A binder for the RNA polymerase sigma factor SigS from Cytophagales faced a mixed chemical surface: helices on which leucine, isoleucine and phenylalanine lay among numerous lysines. Nonpolar side chains benefit from being covered, whereas charged groups need water or a polar partner. Every structure and outcome described here was predicted by computation, and none was measured in an experiment.

The target sequence was: MSVSKNKGKGLSDEECWQRCCQGDEKAFFYIHERYRVQLFGIAYAMTKKEDVAQDILQEVFVKIHQKSKENYQVQSIKGLLIDMTKKLSLNAISKAKREQEVFAEYKQGQKNVAVNDGAYNIKKKEFFGRLKKVLSPTQLRILNQKQLGYSQKEMAEKNNSKVTTVKTHLRDAKKNIKDIKKEIF

The starting design, a 65-residue minibinder with three helices, was: MKITKKEFVNDLKIIAKGLLKNIDNVSKEERTQYFIMIGVIEGILDVFDGDPELAELLEEFYRSL

Backbone model:
Amino acid sequence: MSVSKNKGKGLSDEECWQRCCQGDEKAFFYIHERYRVQLFGIAYAMTKKEDVAQDILQEVFVKIHQKSKENYQVQSIKGLLIDMTKKLSLNAISKAKREQEVFAEYKQGQKNVAVNDGAYNIKKKEFFGRLKKVLSPTQLRILNQKQLGYSQKEMAEKNNSKVTTVKTHLRDAKKNIKDIKKEIF
Amino acid sequence: MKITKKEFVNDLKIIAKGLLKNIDNVSKEERTQYFIMIGVIEGILDVFDGDPELAELLEEFYRSL
């Protein structure tokens, strides 16, 4: 192929992934550089620890590299990378939370201090207030479960519904988010 | 009232940083709110697919956390 494909921005994710599956380390480098900043931001946002977030990123890219050697079929490499990062970050939060629960049992007579910034409180109320006007309680619950890493089958089980019902809720939530977009911008 | 994309992302930054400071110290509610917020942001990104201004702002957002 032409030299112009060495820019990275000229390659689609699908093109990059196919080349990764063929052992092309340059294509893997493009995927890595394209997403590492976003993935670090997600991991750091969830774990609040730079070293933990770096470890999560390393594990994500090791796992992705291994999947390329297995010729894993990927419908969205971006989606896979984000989902893996969230799952590993959630696991790290759960471990820290459990350790903190043991520590908090020792500190039971002291209350946890919530951050109570005036701007934070106002902006949070506005954001979630708008969400509740356009997203049903069921849609909010389904979005939360998706972000916790549950499959659609698992979500269907948790909600005592069919997988098709979960898919419909996700589709309708996406449609309703368009209405939030119109009101914000 | 409408706001700019930059103002919107800055508001999300304020909310996310506050939620993250509390995520280990407070109830499941704030943890749930954080993940719902991220889910909505991802839904907004799907709707804005191909918007380079928003993509750049959200990259900055993730780096700032």

Each variant was compared with the parent sequence, meaning the best design up to that point. The first carried E59M, replacing a glutamate in binder helix 3 that rested against target V37. The calculation strongly disfavored it, and no reliable binding arrangement emerged. Methionine might seem a natural neighbor for valine, so this contact did not explain the result.

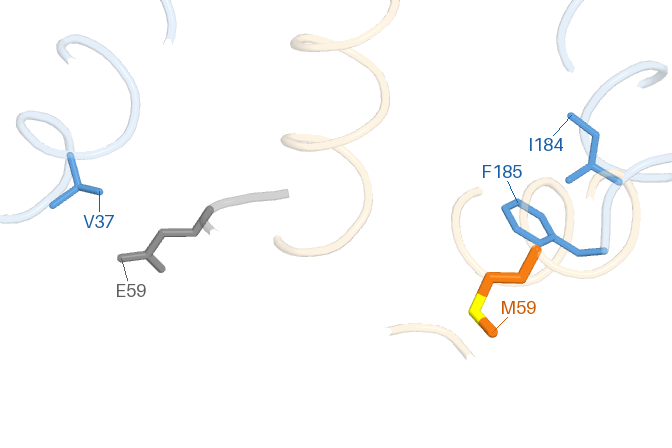
E59M overlaid on the parent pose, with the old side chain gray, the new one orange, and target V37, I184 and F185 blue. These views use one predicted model apiece and draw its polar contacts as dashes; the text counts only contacts that most of the models share.

E42M changed a helix 2 glutamate that only grazed target K146 and Q147. The edit was computed to be about neutral and was not kept. The binder shifted, bringing the methionine against target V37, while contacts elsewhere were both gained and lost. These changes may have canceled out.

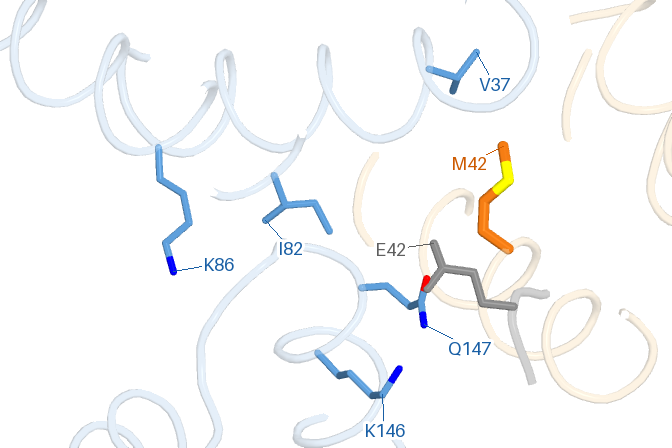
E42M with target V37, I82, K86, K146 and Q147.

In helix 1, I15A shortened an isoleucine that lay against target K123, K124 and F127. This variant underperformed badly in silico and could not be placed with confidence. Alanine was probably too small to cover the aromatic ring and the hydrocarbon stems of the lysines.

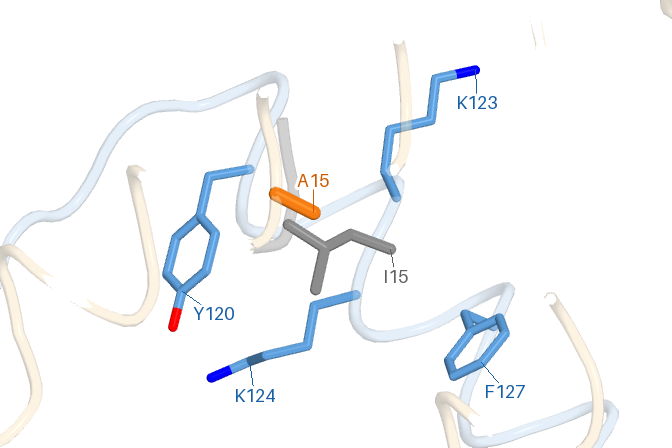
I15A overlaid on the parent pose, with target Y120, K123, K124 and F127.

One turn along, L19F put an aromatic ring in place of a leucine touching target Y120. It was strongly favored by the calculation and entered the parent sequence. The ring itself only brushed Y120, but the backbone of binder M1 gained a hydrogen bond to target R130, and binder K2 gained one to the backbone of target K182. The benefit may therefore have come from how the whole binder sat.

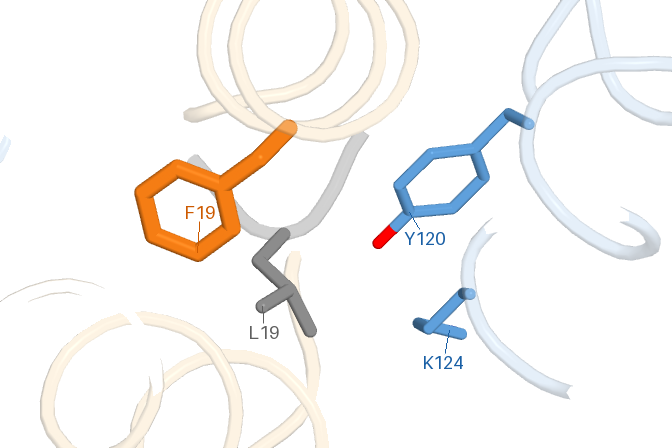
L19F with target Y120 and K124.

I36P replaced a helix 2 isoleucine nestled among target F128, L140 and N144. It was computed to be highly unfavorable, with no dependable pose. Proline lacks the backbone hydrogen that a helix uses for bonding, so it likely distorted the helix as well as removing nonpolar contact.

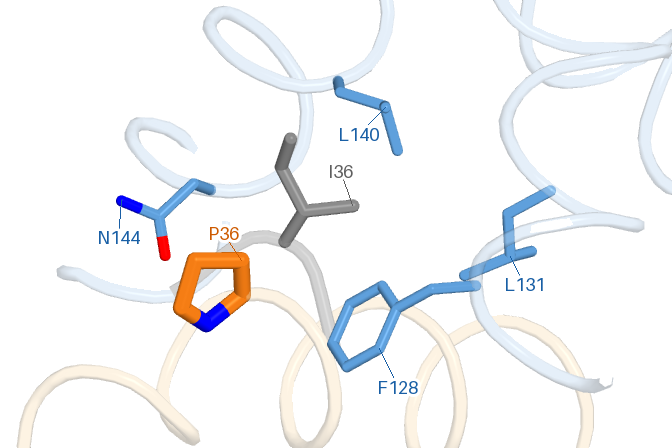
I36P with target F128, L131, L140 and N144.

The next variant paired I3L with D11Y. Binder I3 touched target I184 and shared a backbone hydrogen bond with it, while binder D11 formed a salt bridge with target K123. The pair fell far behind the parent sequence in silico, leaving the binder's placement uncertain. Loss of the salt bridge was a plausible cause, but so was the altered branching at position 3.

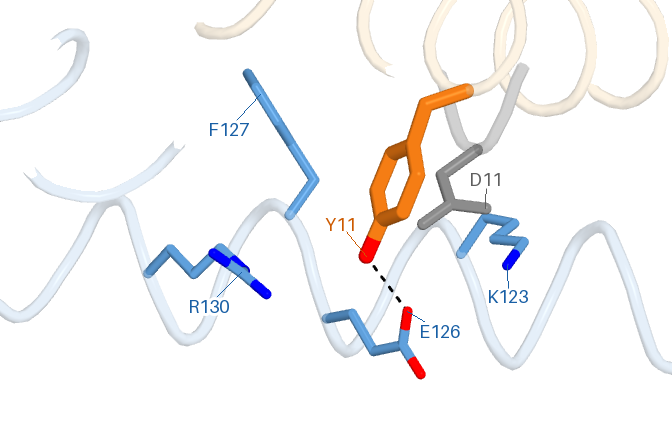
D11Y with target K123, E126, F127 and R130.

G43I added a side chain to helix 2 where glycine scarcely reached target I177. The variant outperformed its parent in silico and was carried forward. In an adjusted pose, the isoleucine met target L143, K174 and I177, suggesting that it filled a vacant, largely nonpolar space. Replacing glycine may also have steadied the helix.

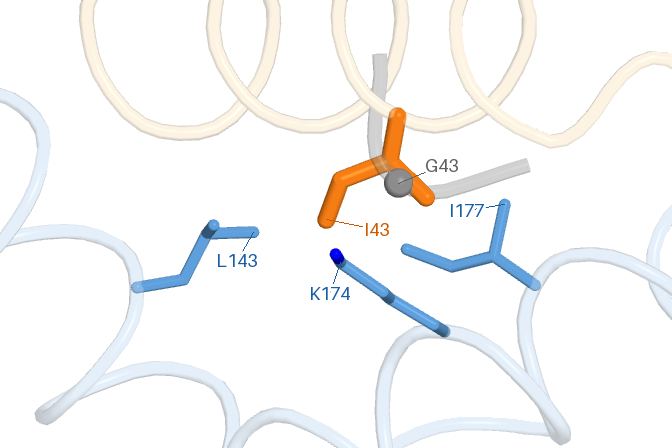
G43I with target L143, K174 and I177.

In the following binder loop, D49E lengthened an aspartate that formed a salt bridge with target K181. The calculation disfavored it. The glutamate found no lasting partner, and binder I44 lost contact with target I177. Keeping the charge was apparently insufficient once its reach changed.

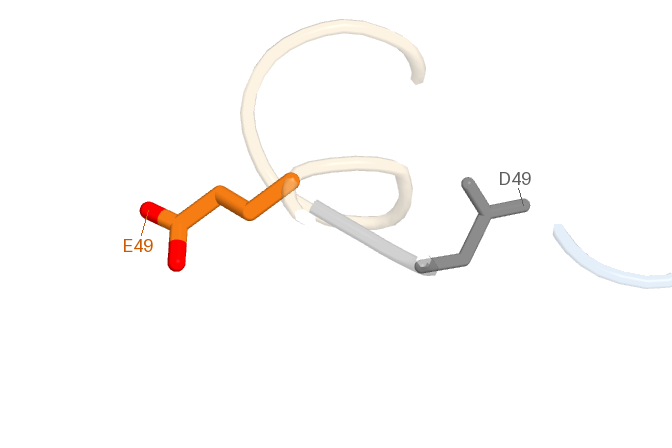
D49E with the parent overlaid on the variant's pose and no target residue close enough to draw.

D11E and F19M were then made together. In the parent sequence, D11 paired with target K123, and F19 now lay against target L90 and Y120. The combination was computed to be very unfavorable. Although binder E11 added a salt bridge to target R130, binder M19 retained only Y120, and binder I36 lost target F128 as the pose moved. Lost packing may have outweighed the added charge pair, though neither edit was tested alone.

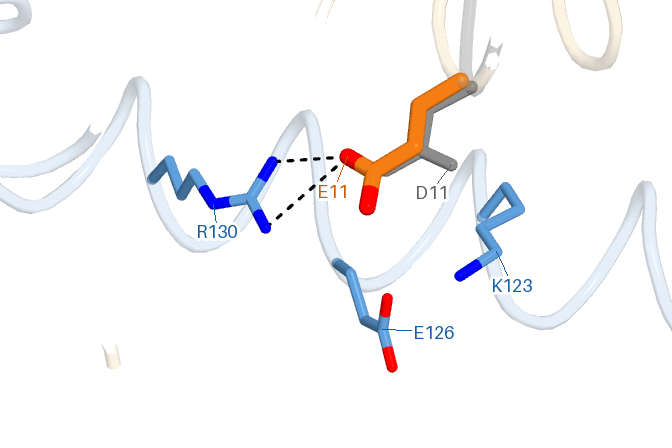
D11E with target K123, E126 and R130, the parent overlaid on the variant's pose.

Another variant combined K21R, at a helix 1 lysine touching target V115, with G39V, at a helix 2 glycine just within reach of target L143 and Q147. It was heavily disfavored by the calculation. The arginine formed a salt bridge with target D117 and the valine pressed against L143 and Q147, but binder D51 lost its salt bridge to target K181. Added bulk at either site may have pushed the binder out of position.

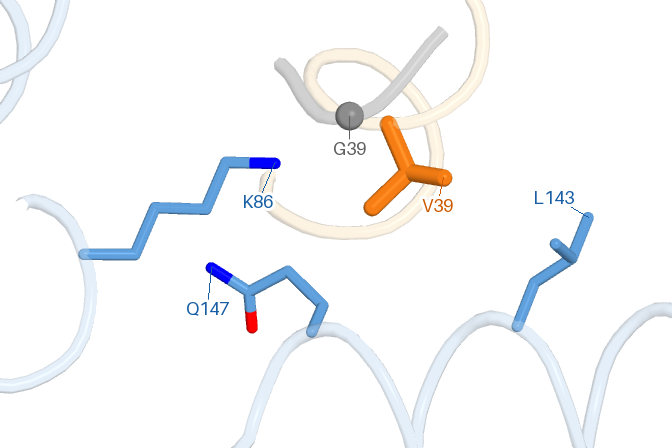
G39V with target K86, L143 and Q147, the parent overlaid.

I23D and E30D introduced two aspartates. Binder I23, in a loop, contacted target L90 and N91, while binder E30 made a hydrogen bond to target Y120 and a salt bridge to target K124. This variant underperformed in silico. Binder D23 merely skimmed target Y44 and K48, and binder D30 kept the salt bridge without the hydrogen bond. Either loss could have contributed.

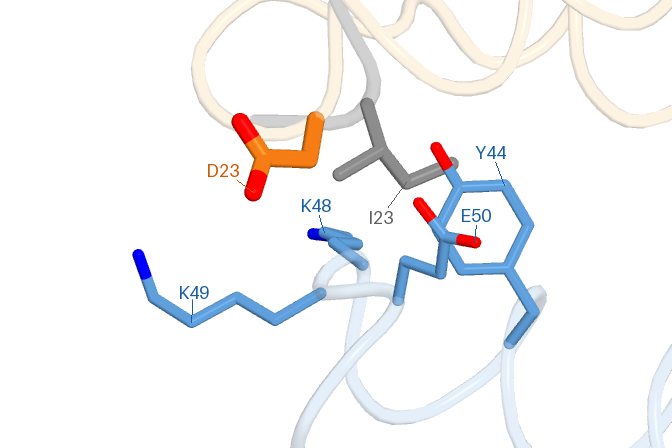
I23D with target Y44, K48, K49 and E50, the parent overlaid.

V40M lengthened a helix 2 valine seated against target L131 and I177. The edit was computed to be unfavorable. Methionine reached target F127 and L131 but no longer I177, and the binder moved. This spot seemed better suited to a compact, branched side chain.

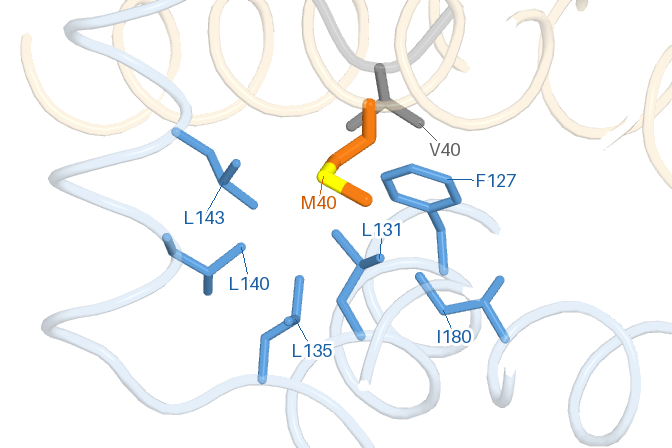
V40M with target residues including F127, L131, L135 and L140, the parent overlaid.

I23D was tried again, now with L65F, altering both the isoleucine beside target L90 and N91 and a terminal leucine that hardly met target K97. The calculation disfavored the pair by a wide margin. The aspartate made only glancing contacts, and the phenylalanine had no consistent partner. Both variants containing I23D had lost ground, which suggested, without isolating it, a preference for a nonpolar residue there.

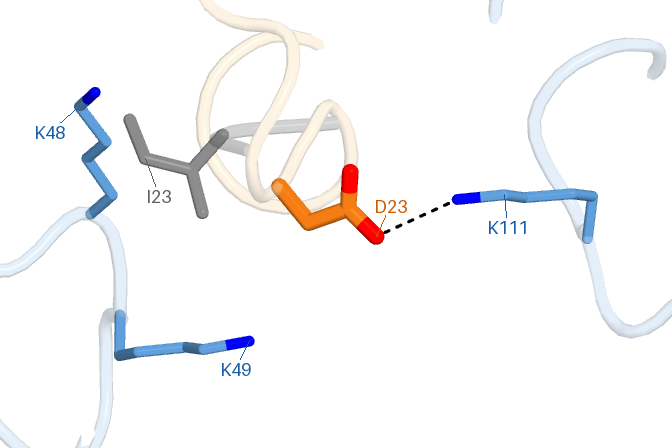
I23D with target K48, K49 and K111, the parent overlaid.

F35N was combined with L58F. Binder F35 in helix 2 contacted target M46, K86, L90, Q147 and L148, whereas L58 in helix 3 had no regular target partner. The variant was computed to be favorable and became the parent sequence. Binder N35 hydrogen-bonded to target N144 and touched Q147, while binder F58 still lacked a partner. In the shifted pose, binder E42 engaged target K146 and Q147, and binder N22 hydrogen-bonded to target N116. Better polar pairing may have helped, but an effect of F58 on the binder's own fold could not be excluded.

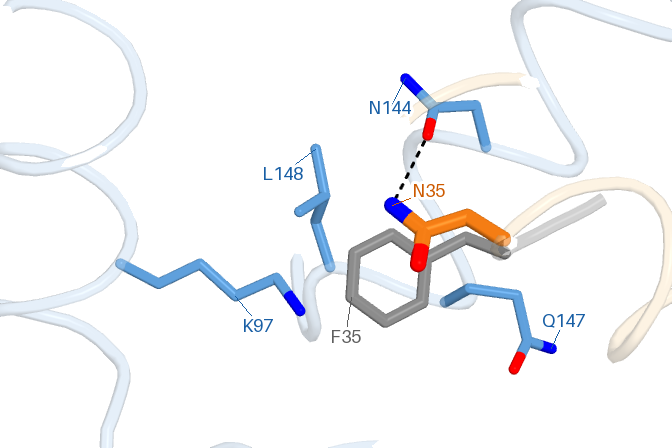
F35N with target K97, N144, Q147 and L148, the parent overlaid.

K5F and N22D both altered helix 1. Binder K5 leaned on target F185, and binder N22 hydrogen-bonded to target N116 and the backbone of V115. Together the edits underperformed in silico. The phenylalanine touched target K181 and F185, but the aspartate kept only the V115 bond, and binder E42 lost its salt bridge to target K146. The extra nonpolar contact apparently did not repay these losses.

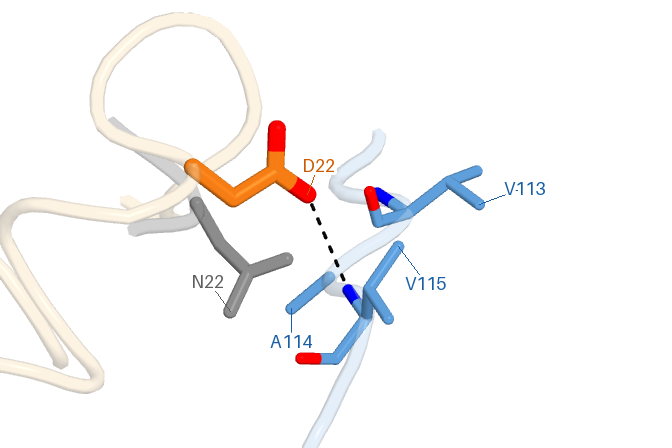
N22D with target V113, A114 and V115, the parent overlaid.

Y62E and L65R placed charges near the binder's C terminus, where Y62 rested on target I42 and L65 lightly touched target A45. The result was computed to be strongly unfavorable. Neither new residue held a target contact, and the binder shifted, breaking the hydrogen bond from its N22 to target N116. Putting a charge beside the nonpolar I42 was one possible cause.

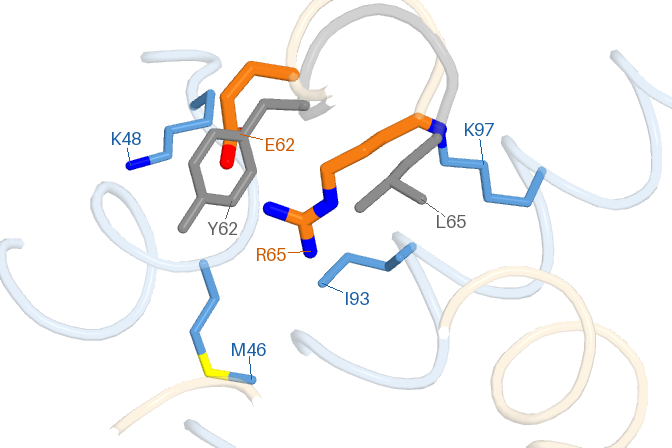
Y62E and L65R with target M46, K48, I93 and K97, the parent overlaid.

The best design overall carried L19F, F35N, G43I and L58F. It far outperformed the starting design in silico, and its interface was predicted with confidence.

Its sequence was: MKITKKEFVNDLKIIAKGFLKNIDNVSKEERTQYNIMIGVIEIILDVFDGDPELAELFEEFYRSL

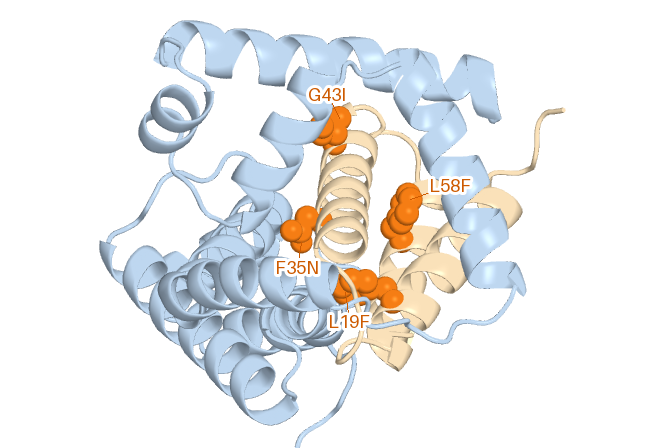
The final complex, with the target pale blue, the binder pale orange, and the side chains changed by L19F, F35N, G43I and L58F as orange spheres.

Overall, the predictions favored a nonpolar face built from binder helices 1 and 2: I15 against target F127, I36 against target F128 and L140, a compact V40 against target L131, and I43 against target L143 and I177. Binder I3 and F8 covered target I184, and binder Y62 covered target I42. Phenylalanine was preferred to leucine at position 19, although its direct contacts did not explain why.

Around this face, the favored designs held polar side chains of suitable reach: binder D11, E30 and E42 for target K123, K124 and K146, and binder N22 and N35 for target N116 and N144. Several of these preferences rested only on paired edits, and E42 was replaceable in the starting design. The calculations argued against shrinking binder I15, putting proline at 36, lengthening V40 or D49, or placing methionine at 59, and more tentatively against adding charge at 23 or near the C terminus.